# Mutations at the interface of a nanobody and a ChrR-like anti-ECFsigma factor

The target is a bacterial ChrR-like anti-ECFsigma factor.

Target sequence: MNAQTVLAAALGNAPAALDWAPLRPDVAIAPVYRAADGGFTAAYLRYAPGARVPAHEHVGHELILVLEGAQSDPRGRYPAGSLVVNPPGSRHHVWSDEGCLVLIVWERPVRFLEDPAAVDRPGEQP

Starting nanobody, numbered sequentially: QVQLVESGGGLVQPGGSLRLSCAASGFSITDRRLEWIGWFRQAPGQGLEAVAAISSDGGSTYYADSVKGRFTISRDNSKNTLYLQMNSLRAEDTAVYYCAAGAFLDYPDPNWVAYWGQGTLVTVSS

Backbone model:
Amino acid sequence: MNAQTVLAAALGNAPAALDWAPLRPDVAIAPVYRAADGGFTAAYLRYAPGARVPAHEHVGHELILVLEGAQSDPRGRYPAGSLVVNPPGSRHHVWSDEGCLVLIVWERPVRFLEDPAAVDRPGEQP
Amino acid sequence: QVQLVESGGGLVQPGGSLRLSCAASGFSITDRRLEWIGWFRQAPGQGLEAVAAISSDGGSTYYADSVKGRFTISRDNSKNTLYLQMNSLRAEDTAVYYCAAGAFLDYPDPNWVAYWGQGTLVTVSS
Repeated sequence: MNAQTVLAAALGNAPAALDWAPLRPDVAIAPVYRAADGGFTAAYLRYAPGARVPAHEHVGHELILVLEGAQSDPRGRYPAGSLVVNPPGSRHHVWSDEGCLVLIVWERPVRFLEDPAAVDRPGEQP
Repeated sequence: QVQLVESGGGLVQPGGSLRLSCAASGFSITDRRLEWIGWFRQAPGQGLEAVAAISSDGGSTYYADSVKGRFTISRDNSKNTLYLQMNSLRAEDTAVYYCAAGAFLDYPDPNWVAYWGQGTLVTVSS
């Protein structure tokens, strides 16, 4: 992974052509770059309308550029064009009422503060 | 319609062995859009613990410290099936074991699980 990665049209149509995979309920991921140790990551995330991410702590710096729709947390609503930086040690939960597409960069993936609720485990129901 | 179906649980004496199986349908366990397939467990009254995982290309594995040297994850790609060989079982291994697939091999947080199985009970008791 010493070579440069270039994704042309990253603010345009590039995300539509990537290999999207489910990440968690109502959230999909399309990776652009991952460090070999699995820490540093640059990826697109797509939130379906109504998607949410439970309370978590940022282990490293996290940068989010909102490309479409809006992402919200308790501090506000961040529409397309917003750049959000979440420093290490900060905590929040996030949601997207209308859905959103974001470019995210993690120094490290977040640490979730609770296990997922039973309704968020698709193969098991309470 | 994705399904993960576990089997092989049961009652076993301390020091004994069991092999769990997880038959996947609706996706390939080698699908590169998912990073890993593996096992979580939940002991009575406890949270979910990541146990073991294998990357979709088969090149990387994860084991919880509590099971290293005793448990071995493997797969049979032609049968689309994941296995967990559990040796030298201890009472503290008693739990419901869940097959799971998700995005981050190095960070197998249950909040990053895309697909869950129904679970199979393992009881280690004299």

All structures and binding outcomes described here come from computation, and none has been measured.

## CDR1 and its partners in CDR3

The first design combines L34W in CDR1 with N111I in CDR3 and scores far below the starting nanobody. Originally, binder L34 rests on target P22, while binder N111 lies against target F112 and P116 and hydrogen-bonds to R24 and the E114 backbone. The mutant cannot be placed reliably on the target, so neither mutation can be singled out.

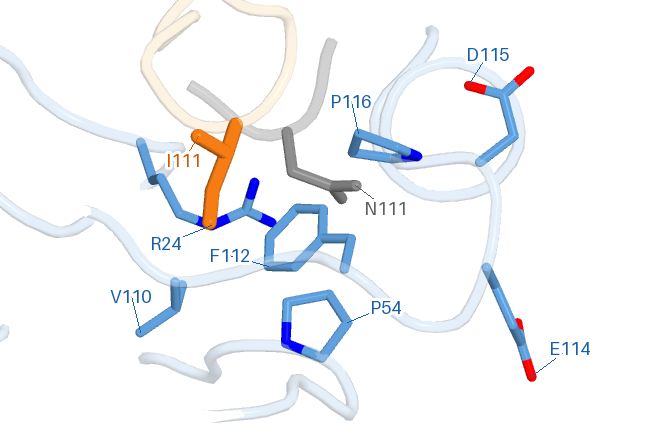
N111I near target R24, F112, E114 and P116, with the old side chain gray, the new one orange and target residues blue. Throughout, dashed lines are the polar contacts of just the one model drawn; the description keeps to bonds found in a majority of the models.

Pairing R33L with E35Y in CDR1 is strongly disfavored by the calculation. In the starting complex, binder R33 lies against target D19 and A21, and binder E35 forms a salt bridge with target R34. Both binder charges are removed, but without a dependable model of the new complex the cause remains open.

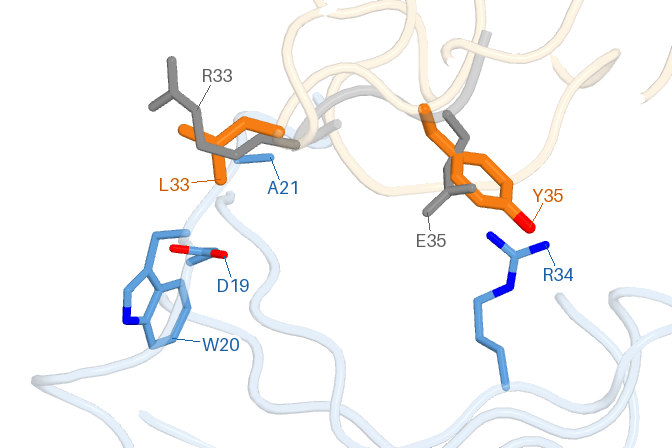
R33L and E35Y laid onto the earlier pose, with target D19, W20, A21 and R34.

E35F, together with D109G in CDR3, greatly underperforms the starting nanobody in silico. Phenylalanine cannot form the salt bridge to target R34, and glycine may loosen the loop where binder D109 grazes target F112. Again, no trustworthy binding geometry emerges.

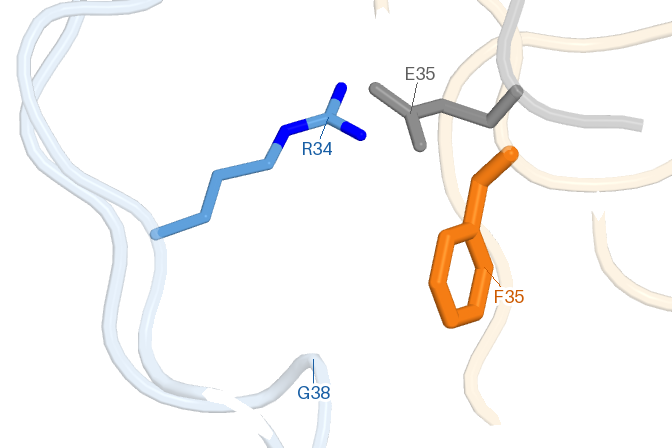
E35F beside target R34 and G38.

## The CDR3 loop

The combination of R33I and F104L is expected to reduce affinity, so the starting nanobody remains the best design so far. Binder I33 keeps the contact with target A21 but loses D19, while binder L104 still touches target L23 but not W106, which the phenylalanine reaches. Shorter side chains plausibly cover less of the target, although their separate costs are unknown.

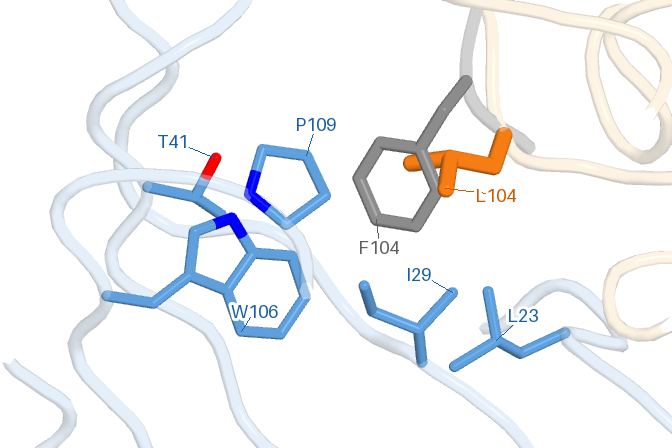
F104L among target L23, I29, T41, W106 and P109.

L105F alone scores above the starting nanobody and is carried forward. Neither leucine nor phenylalanine makes a lasting contact with the target here, so the contacts do not explain the gain. An effect on the shape of CDR3 is one possibility.

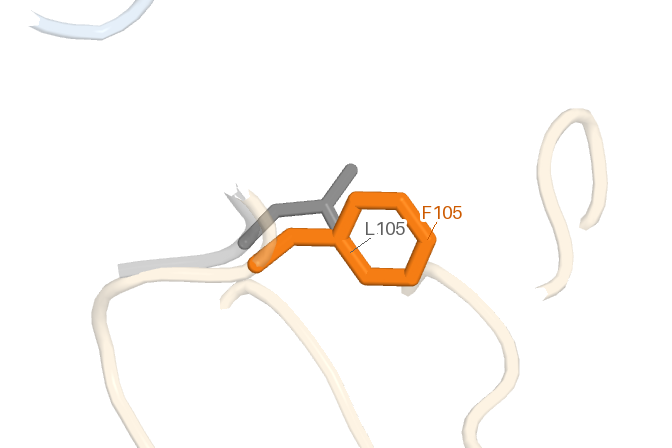
L105F, with no target residue near enough to be drawn.

Adding P108F and D109F is predicted to destabilize the complex greatly relative to the L105F design. Binder position 108 has no stable target contact with either side chain, while F109 loses the contact that D109 makes with target F112. The framework contacts also change, as binder L48 gives up its backbone hydrogen bond to target D115 and binder Y98 engages target R121.

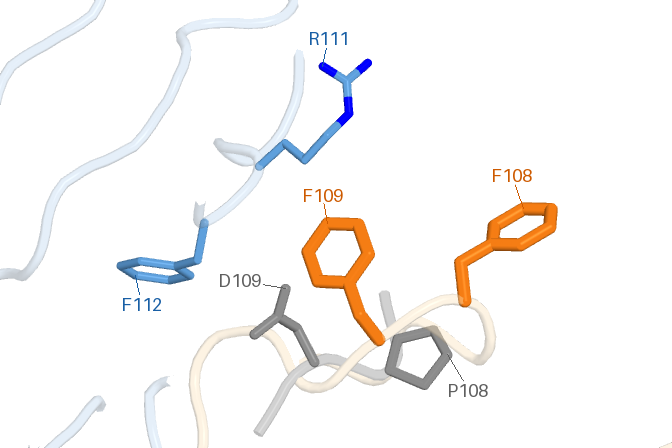
P108F and D109F near target R111 and F112.

Y115A, at the end of CDR3, scores far below the best design so far. The tyrosine rests against target P22, the kind of pairing that aromatic rings and prolines often form, and alanine cannot maintain it. Binder L48 also loses target D115, suggesting that the tyrosine helps seat the wider interface.

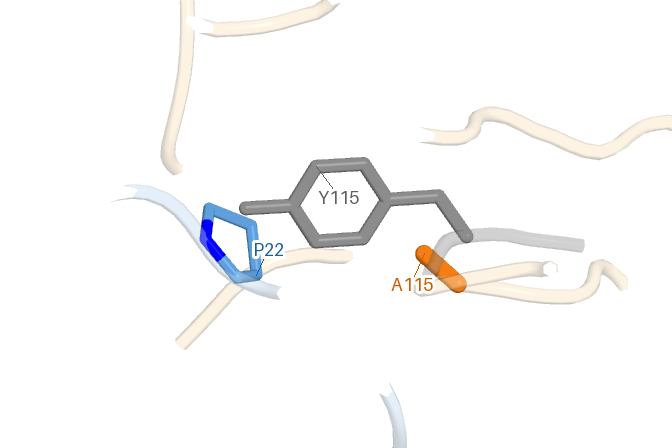
Y115A next to target P22.

The calculation strongly disfavors the single mutation D109T. Threonine loses the aspartate's contact with target F112, binder N111 loses its backbone hydrogen bond to target R24, and binder Y107 leaves target P109. Aspartate often supports tight turns, so it may matter chiefly by positioning its neighbors.

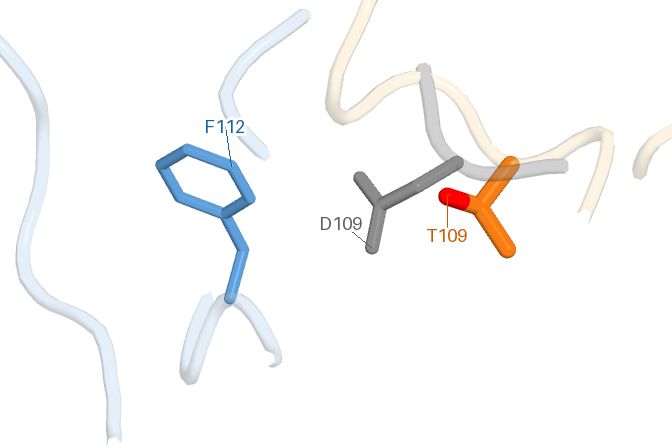
D109T next to target F112.

A design carrying Y107F and A114G is expected to reduce affinity sharply. Binder Y107 lies against target G38 and P109, whereas phenylalanine, lacking the hydroxyl, holds no persistent contact. Binder A114 rests on target P22, but glycine only brushes the stretch from P22 to P25. The missing hydroxyl, the missing methyl group or both could be responsible.

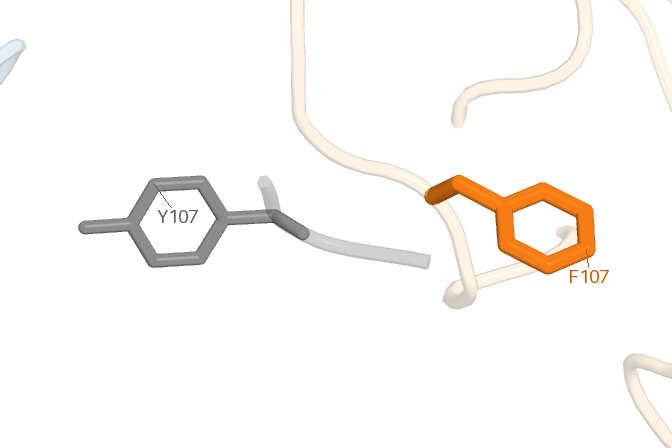
Y107F, with the old binder laid onto the new pose and no target residue near enough to be drawn.

## The surfaces around target R34 and P116

D106Q with P108F outperforms the L105F design in silico, and both mutations are kept. Binder D106 only skims target D37 and G38, whereas Q106 rests on G38 and hydrogen-bonds to target R34 and the A36 backbone. Binder Y107 gains hydrogen bonds to target W106 and the G38 backbone, although binder D109 no longer lies against target F112. A longer, neutral amide may suit the surroundings of the acidic target D37 better than another carboxylate. Since binder F108 makes no lasting contact, glutamine is the likelier contributor, but it is not tested alone.

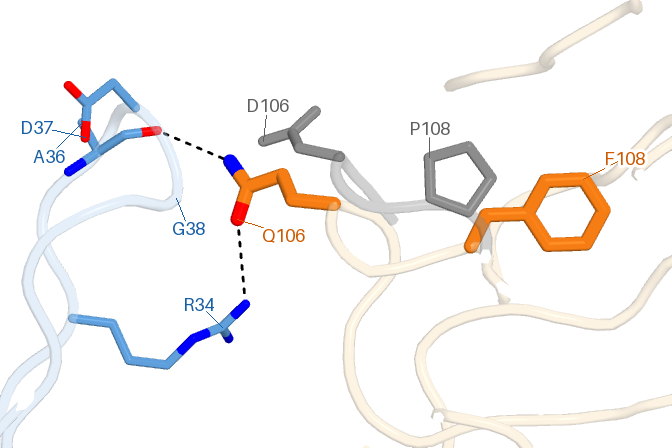
D106Q and P108F with target R34, A36, D37 and G38.

On this new background, N111Y is predicted to destabilize the complex. Tyrosine preserves the hydrogen bonds to target R24 and E114, still touches F112 and P116, and adds packing against P54 and E114. However, binder L48 loses its hydrogen bond to target D115 and its contact with R121, so the larger ring may fit at the expense of the neighboring framework.

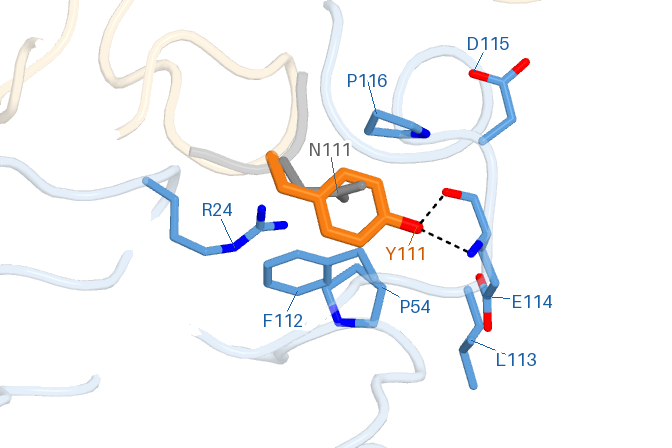
N111Y among target R24, P54, F112, E114 and P116.

E35P in CDR1 scores far below the best design so far. The salt bridge to target R34 disappears, and binder F104 moves from target I29 and P31 to W106. Besides removing the charge, proline restricts the backbone and lacks an amide hydrogen, which may distort this part of the nanobody.

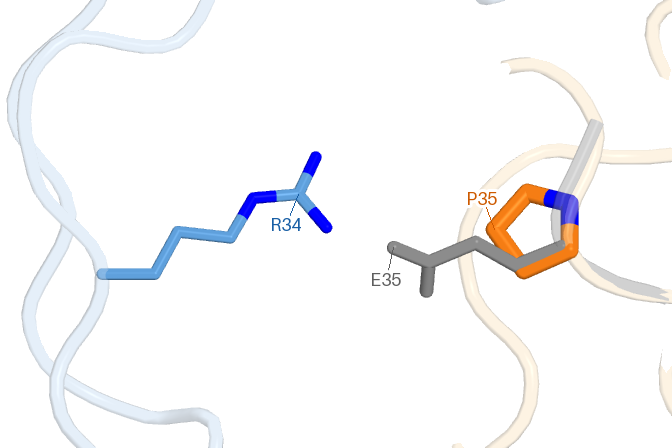
E35P next to target R34.

P110Y in CDR3 underperforms in silico by a wide margin. Tyrosine touches target P116 as proline does, but the nanobody shifts on the target, with binder L48 losing its hydrogen bond to target D115 and binder F104 leaving target P31. The compact, rigid proline probably helps set the loop's geometry.

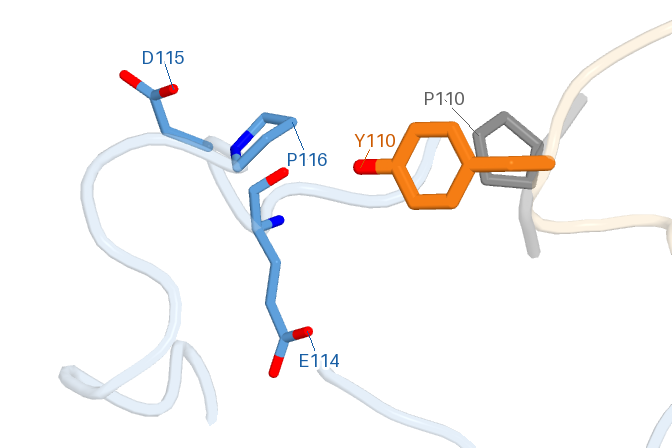
P110Y beside target E114, D115 and P116.

E35Q combined with N111G is favored by the calculation and becomes the best design so far. Binder Q35 gives up the salt bridge to target R34, and G111 retains only the backbone hydrogen bond to target R24. Meanwhile, binder W112 gains contacts with target W106 and P109, perhaps because glycine lets the adjacent tryptophan settle, although neither mutation is isolated. The salt bridge is evidently dispensable here. So are the contacts of binder L48 with target D115 and R121 that vanish with N111Y and again in this design, which makes their loss an incomplete explanation for that earlier result.

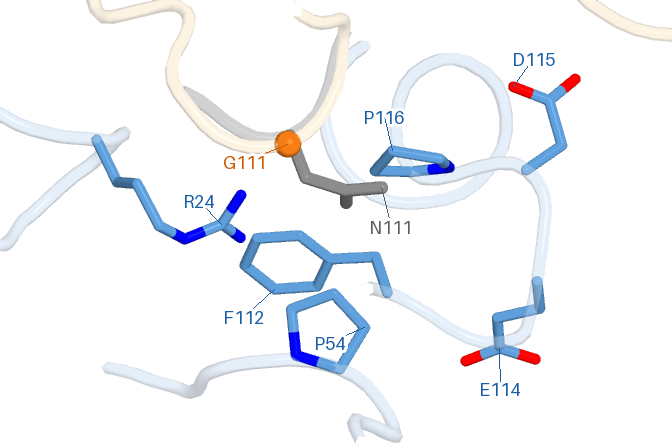
N111G among target R24, P54, F112, E114 and P116.

F104L with G111M is expected to reduce affinity substantially, and neither is kept. Binder L104 retains target L23, I29 and R34 but loses P31. Binder M111 keeps the backbone bond to target R24 and spreads over P54, F112, E114, P116 and V119, yet binder Q106 and Y107 lose their hydrogen bonds to the target backbone. Added packing at one end of the loop seems not to compensate for a poorer fit at the other.

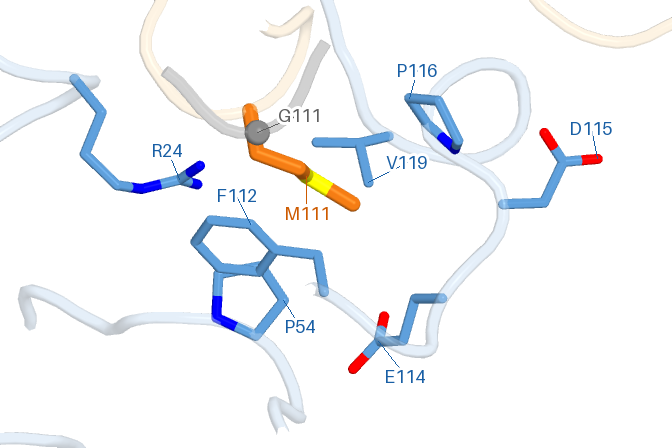
G111M among target R24, P54, F112, E114, P116 and V119.

## The interface as a whole

The best design overall carries E35Q, L105F, D106Q, P108F and N111G, and it scores far above the starting nanobody, with a confidently predicted interface.

Final sequence: QVQLVESGGGLVQPGGSLRLSCAASGFSITDRRLQWIGWFRQAPGQGLEAVAAISSDGGSTYYADSVKGRFTISRDNSKNTLYLQMNSLRAEDTAVYYCAAGAFFQYFDPGWVAYWGQGTLVTVSS

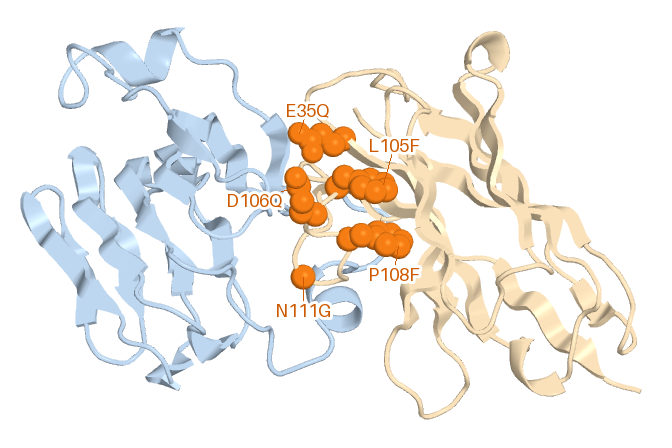
The whole final complex, with the target pale blue, the binder pale orange and side chains that differ from the start as orange spheres.

The predictions favor an interface carried by aromatic residues in CDR3. Binder F104 covers target L23, I29, P31 and R34, while binder W112 covers target L23, W106, P109, V110 and F112. Neutral hydrogen-bonding groups complement them: binder Q106 reaches target R34 and A36, and binder Y107 reaches target G38, T41 and W106. Binder L34, A114 and Y115 surround target P22, with tyrosine clearly preferred to alanine at 115. Binder R33 meets target D19 to A21, and framework residues L48, Y98 and W116 meet the target surface at A117 and R121.

The calculations also favor keeping binder D109 and P110 and placing phenylalanine at 105, possibly for loop shape, and they favor glycine at 111 when paired with glutamine at 35. They disfavor proline at 35, threonine at 109 and tyrosine at 110 or 111. Aromatic residues at 35, leucine at 104 and isoleucine or methionine at 111 also appear best avoided, though each is seen only alongside another mutation. For this target, the predicted fit of the whole loop seems to matter more than extra contacts made by any one side chain.